Student: The target is an AbiEii nucleotidyl transferase toxin from a type IV toxin-antitoxin system of Bacteroidota. Its site spans helices and loops, mixing charged and hydrophobic side chains.

Target sequence: MPWIEFPFEVKSNWFEGKTIIRTYDINELLGTKLRALYQRSTGRDLFDLDYSRLNHKLEIPTIIDCFYEYMSVSVGKPPTKKEFLLNMEEKENNPDFTGDMEALLRPEIKYDQNAAFEWLKNEIVEKL

Starting minibinder, 64 residues: GLSEREREDLADDLTMAFINFVYSGDEESFYREVSSATGGMTDEEIKAAFPEQIEMMRRLRAAR

How should I read the comparisons?

Tutor: Every structure and binding outcome here is computationally predicted, not measured. Each variant is made from, and compared with, the parent sequence, meaning the best design so far. All substitutions are in the binder.

Student: Is binding impaired by p.Arg5Gln?

Tutor: No, it's predicted to be preserved. In helix 1, Arg5 hydrogen-bonds to target Gln39 and Ser74 but lies against the like-charged Arg35. Glutamine only grazes target Arg35 and Ser74, so relief from repulsion may offset the lost bonds.

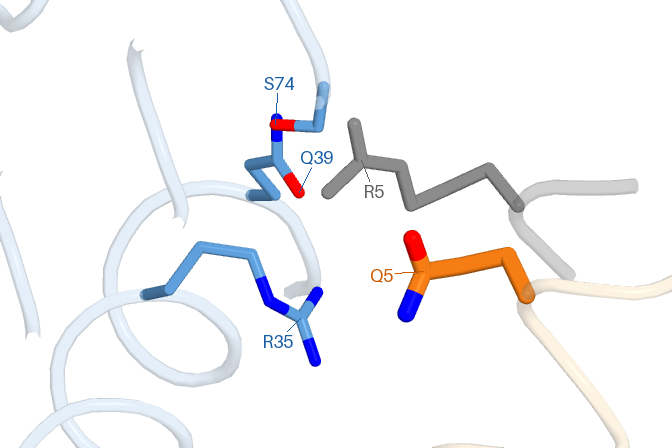
p.Arg5Gln beside target Arg35, Gln39 and Ser74, with the old side chain gray, the new orange and target residues blue. Each close-up shows one of several predicted models, with close polar atoms joined by dashes; the text counts only contacts that most of the models share.

Student: Say we put p.Ile19Leu into the binder. Gain, loss, or no real change?

Tutor: No real change is predicted. Ile19, in helix 1, only brushes target Ile26, Leu29 and His56. The leucine variant can't be placed reliably, so its contacts are unknown.

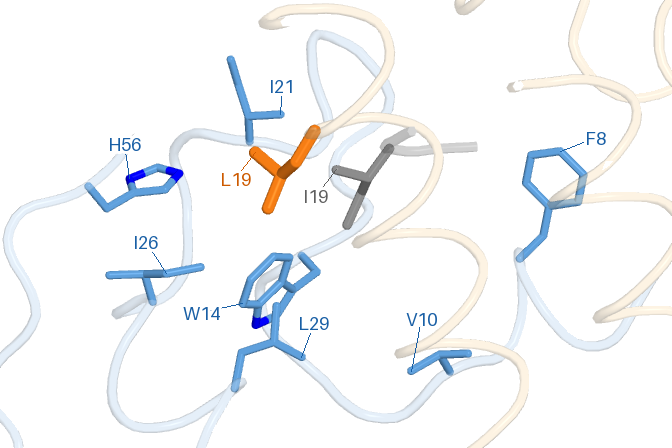
p.Ile19Leu with target residues including Ile26, Leu29 and His56.

Student: Tell me whether p.Glu33Asp gains or loses affinity.

Tutor: Neither; computed affinity is about the same. Glu33, in helix 2, makes a salt bridge and a backbone hydrogen bond with target Arg44. Aspartate keeps the charge, which may suffice, though its pose is uncertain.

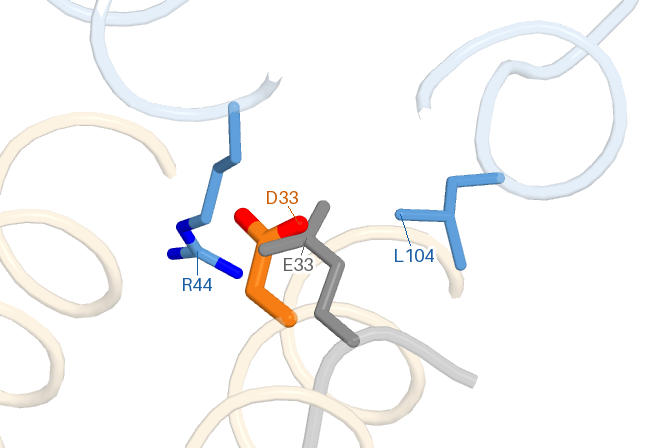
p.Glu33Asp with target Arg44 and Leu104.

Student: Where does p.Glu8Met land relative to the parent sequence?

Tutor: On par, in the predictions. Neither side chain makes lasting target contact from this helix 1 position. Elsewhere, binder Tyr23 meets target Met1, without evident benefit.

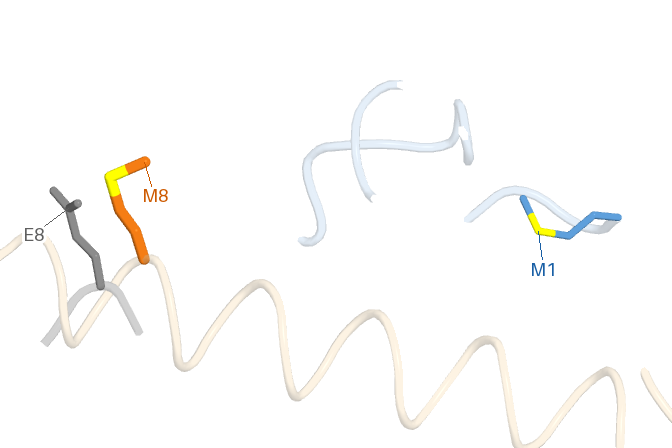
p.Glu8Met with target Met1.

Student: Does p.Asp13Gly undermine what the parent sequence does well?

Tutor: Yes, predicted binding suffers. From helix 1, Asp13 forms salt bridges with target Lys33 and Arg40 and a backbone hydrogen bond with Arg44. The variant has no dependable pose, but glycine removes the charge and may also loosen the helix.

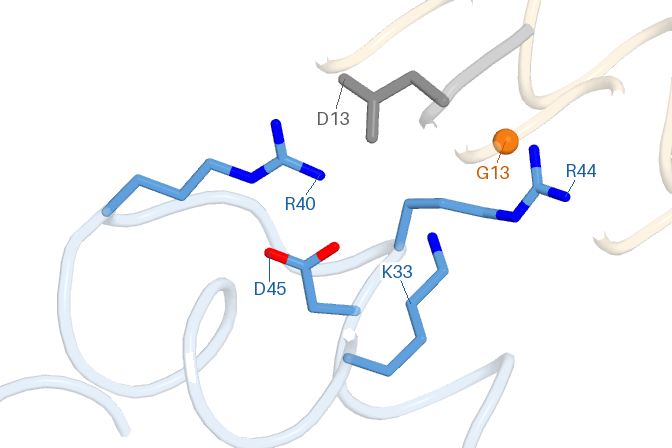
p.Asp13Gly with target Lys33, Arg40, Arg44 and Asp45.

Student: Is p.Arg5Glu a gain-of-affinity substitution?

Tutor: No, modelled affinity is essentially unchanged. An acid might seem a better neighbor for target Arg35, but no trustworthy pose shows that pairing. Position 5 appears to tolerate positive, neutral and negative side chains.

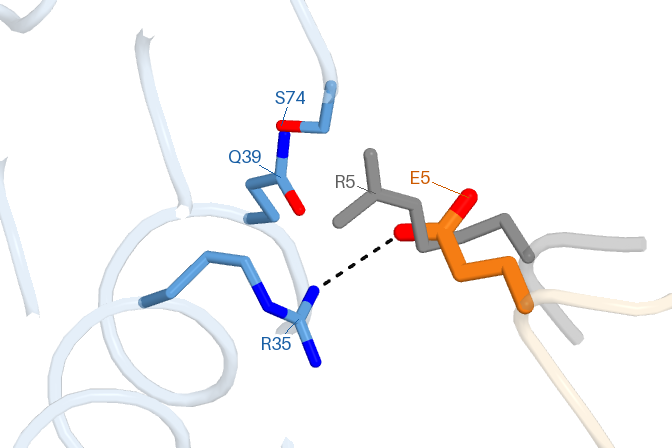
p.Arg5Glu with target Arg35, Gln39 and Ser74.

Student: Is binding impaired by p.Met16His?

Tutor: Yes, according to the predictions. Met16, in helix 1, rests against target Leu29, Lys33 and Asp48. Histidine's placement is unresolved, but a rigid, polar ring plausibly fits there less well than a flexible, hydrophobic chain.

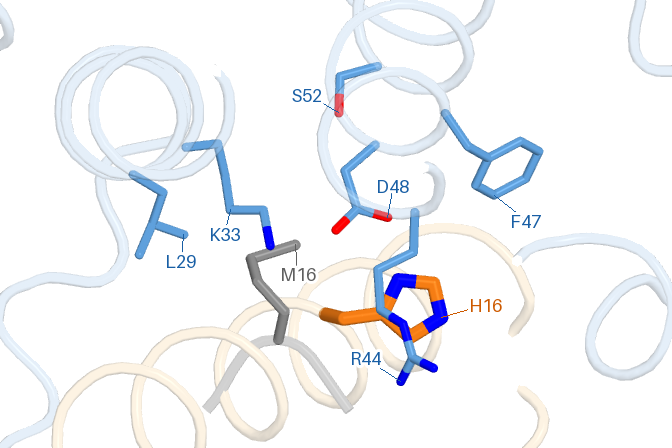
p.Met16His with target residues including Leu29, Lys33 and Asp48.

Student: Suppose we introduce p.Ala37Ile. Gain, loss, or no real change?

Tutor: A large predicted gain, making this the parent sequence. Ala37, in helix 2, scarcely reaches target Arg44, whereas isoleucine packs against it. That may steady the arginine, whose backbone hydrogen bond with binder Asp13 gives way to a salt bridge. Binder Phe21 also gains contact with target Phe47 and Tyr51, although binder Asp12 loses its hydrogen bond to target Thr32.

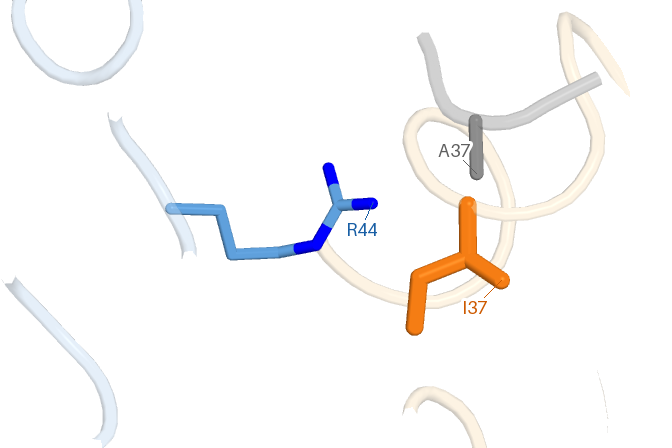
p.Ala37Ile with target Arg44.

Student: Does p.Tyr23Asp gain or lose affinity?

Tutor: Neither, as computed, so it isn't kept. Tyr23, in helix 1, has no consistent contact in this parent sequence. Aspartate touches target Tyr51 and Asn55 and hydrogen-bonds to His56, but binder Phe21 loses its aromatic contacts, perhaps cancelling the benefit.

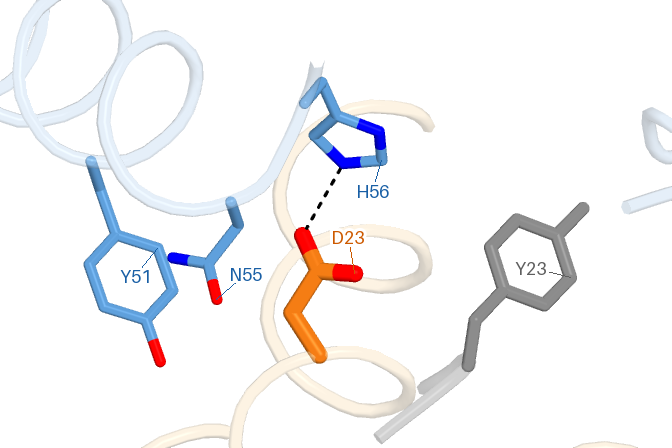
p.Tyr23Asp with target Tyr51, Asn55 and His56, the old binder overlaid on the new pose.

Student: Where does p.Thr15His land against the parent sequence?

Tutor: Level with it, by prediction. Thr15, in helix 1, contacts target Leu29, and histidine additionally reaches Ile21 and Tyr24. Binder Met41 loses contact with target Val10, however. A broader local footprint needn't improve a design.

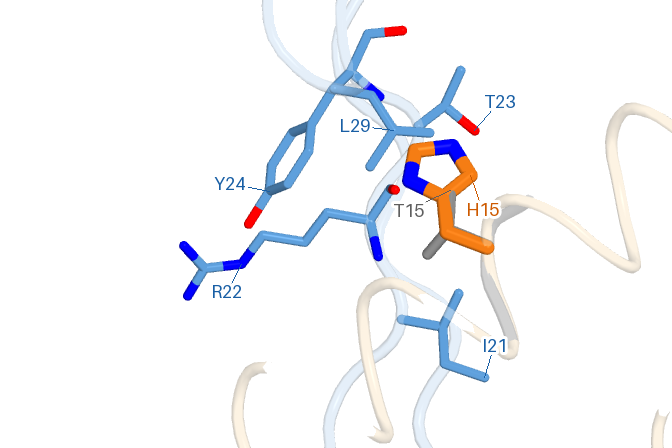
p.Thr15His with target residues including Ile21, Tyr24 and Leu29.

Student: Does p.Gly40Leu undermine the parent sequence?

Tutor: Yes, binding is expected to weaken. Gly40, in a loop, skims target Trp14, while leucine finds no stable partner. The pose shifts, separating binder Leu2 and Leu10 from target Phe15, and binder Leu14 from target Phe8. The loop may need glycine's backbone freedom.

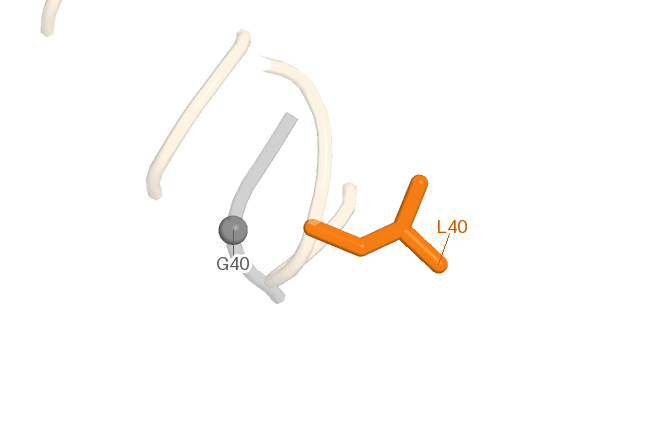
p.Gly40Leu, the old binder overlaid on the new pose, with no target residue near enough to draw.

Student: Is p.Leu14Val a gain-of-affinity substitution?

Tutor: Yes, predicted affinity improves, and it's carried forward. Leu14, in helix 1, lies against target Phe8 and Ile21, while valine just grazes Phe15, so local contacts don't explain the gain. A smaller residue may let others settle: binder Phe50 meets target Phe15, and binder Arg7 and Glu28 form salt bridges with target Glu16 and Arg106, respectively.

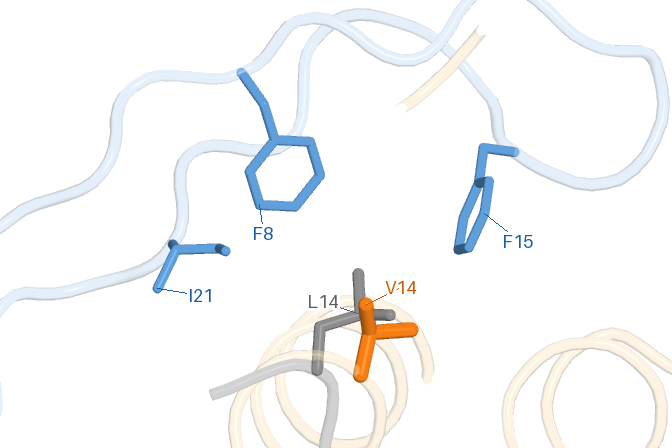
p.Leu14Val with target Phe8, Phe15 and Ile21.

Student: Does p.Ser36Glu impair binding?

Tutor: No, modelled binding holds, and the parent sequence stays. Glutamate retains this helix 2 position's contact with target Leu104 and adds a salt bridge to Arg44. Losing the bridge between binder Arg7 and target Glu16 may balance that.

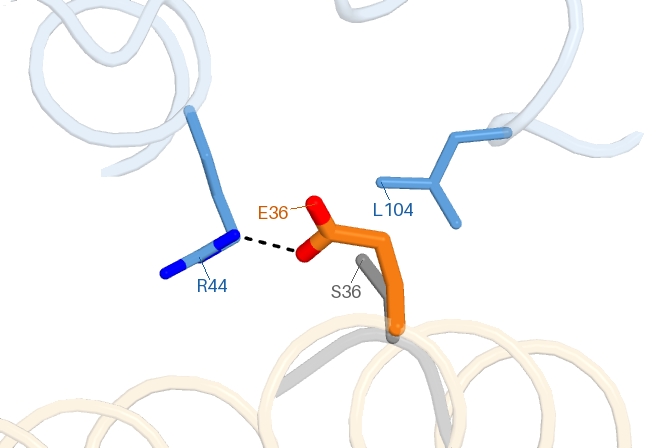
p.Ser36Glu with target Arg44 and Leu104.

Student: Say we make p.Ser29Gln. Gain, loss, or no real change?

Tutor: A predicted gain, and it joins the parent sequence. Ser29, in helix 2, hardly reaches target Arg106 and Ile109. Glutamine hydrogen-bonds to the target backbone at Leu104 and Arg106 and nestles against Leu105 and Ile109. Its longer reach and amide tip seem well matched to this loop.

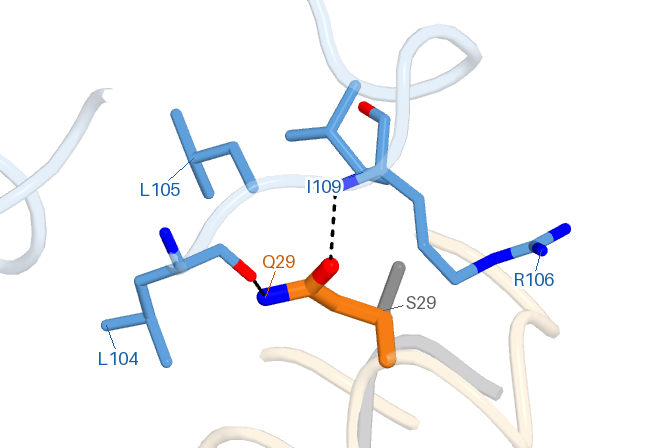
p.Ser29Gln with target Leu104, Leu105, Arg106 and Ile109.

Student: Tell me whether p.Asn20Arg gains or loses affinity.

Tutor: It loses predicted affinity. Asn20, in helix 1, hydrogen-bonds to target Asp48 and touches Tyr51. Arginine makes a salt bridge with that aspartate and contacts target Phe47 and Tyr51. Its bulk may disturb neighbors, though: binder Tyr23 loses target Tyr51 and Asn55, and binder Met16 loses target Leu30.

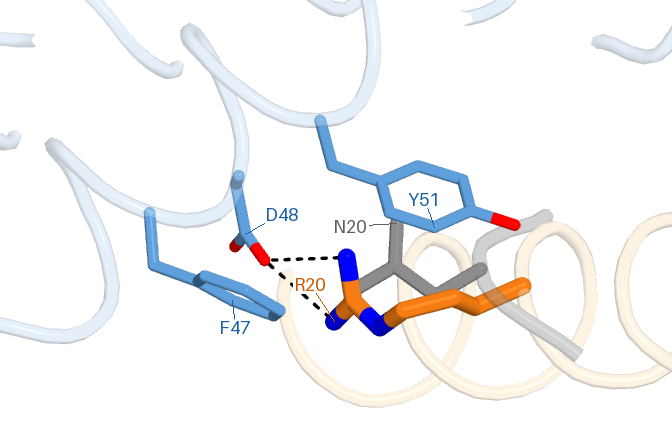
p.Asn20Arg with target Phe47, Asp48 and Tyr51.

Student: Where does p.Asp13Trp land relative to the parent sequence?

Tutor: Far below it, as modelled. Asp13 now pairs with target Lys33, Arg40 and Arg44, and the tryptophan variant has no reliable pose. As with glycine, losing the negative charge probably hurts, and bulk may add crowding.

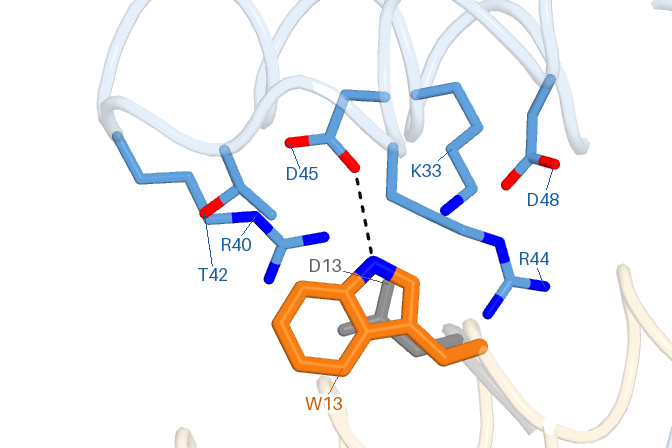
p.Asp13Trp with target residues including Lys33, Arg40 and Arg44.

Student: Does p.Gln29Arg undermine what the parent sequence does well?

Tutor: Yes, predicted binding falls sharply. Arginine lies against target Phe47, Tyr51 and Ile109 but gives up glutamine's backbone hydrogen bonds. Binder Asp26 also loses its salt bridge to target Arg106, suggesting a looser hold on that loop.

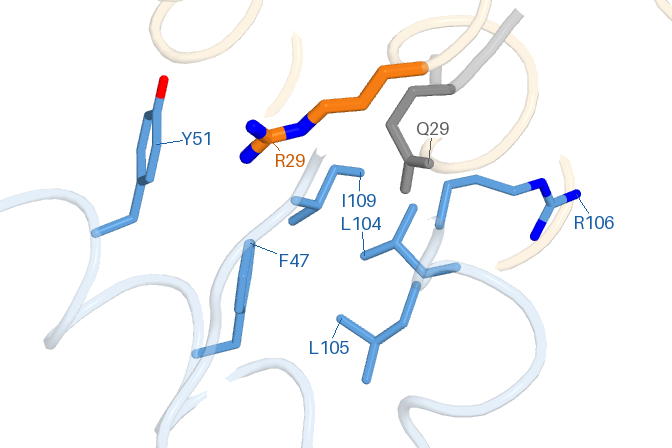
p.Gln29Arg with target Phe47, Tyr51, Leu104, Leu105, Arg106 and Ile109.

Student: Is p.Arg32Met a gain-of-affinity substitution?

Tutor: No, computed affinity is about level. Arg32, in helix 2, rests on target Leu104 and Arg106 and hydrogen-bonds to the Ala103 backbone. Methionine keeps the packing alone, suggesting that the bond is dispensable.

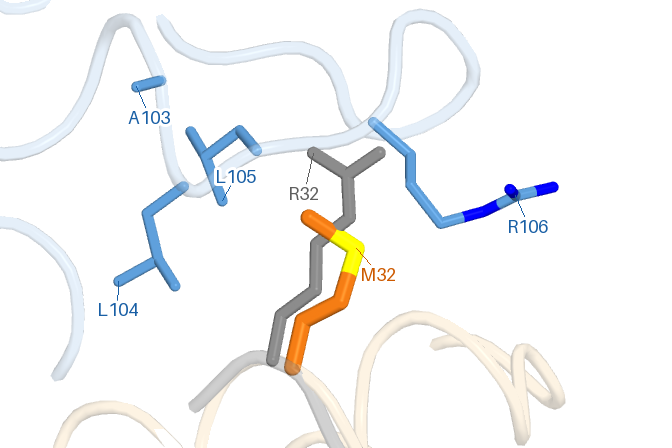
p.Arg32Met with target Ala103, Leu104, Leu105 and Arg106.

Student: Which design ranks best overall?

Tutor: The one carrying p.Leu14Val/p.Ser29Gln/p.Ala37Ile. It ranks far above the start, with a confidently predicted interface.

Final sequence: GLSEREREDLADDVTMAFINFVYSGDEEQFYREVSSITGGMTDEEIKAAFPEQIEMMRRLRAAR

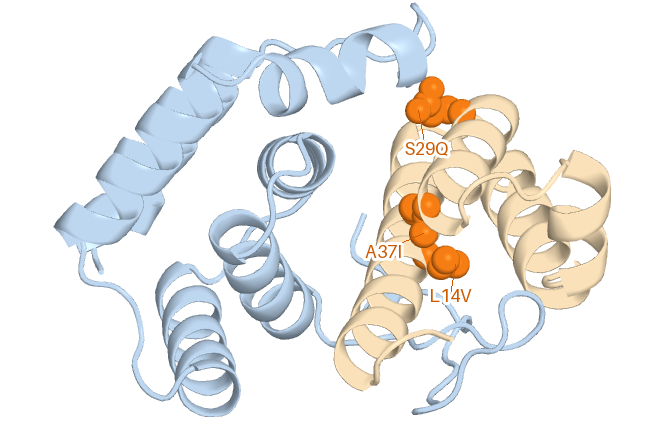
The final complex, target pale blue and binder pale orange, with side chains that differ from the start as orange spheres.

Student: So what does this target want from a binder?

Tutor: In helix 1, the predictions favor an acid at 13 facing target Lys33, Arg40 and Arg44, with binder Asp9 pairing nearby with target Arg35 and Arg40. They prefer flexible, hydrophobic methionine at 16 against target Leu29 and Leu30, a compact amide at 20 for target Asp48, and valine over leucine at 14.

In helix 2, they favor hydrophobic isoleucine at 37 against target Arg44, and glutamine at 29 bonding to the target backbone at Leu104 and Arg106.

Binder positions 5, 8, 15, 19, 23, 32, 33 and 36 tolerate the substitutions tried. The predictions argue against removing the acid at 13, putting histidine at 16 or arginine at 20 or 29, and replacing the loop glycine at 40 with leucine.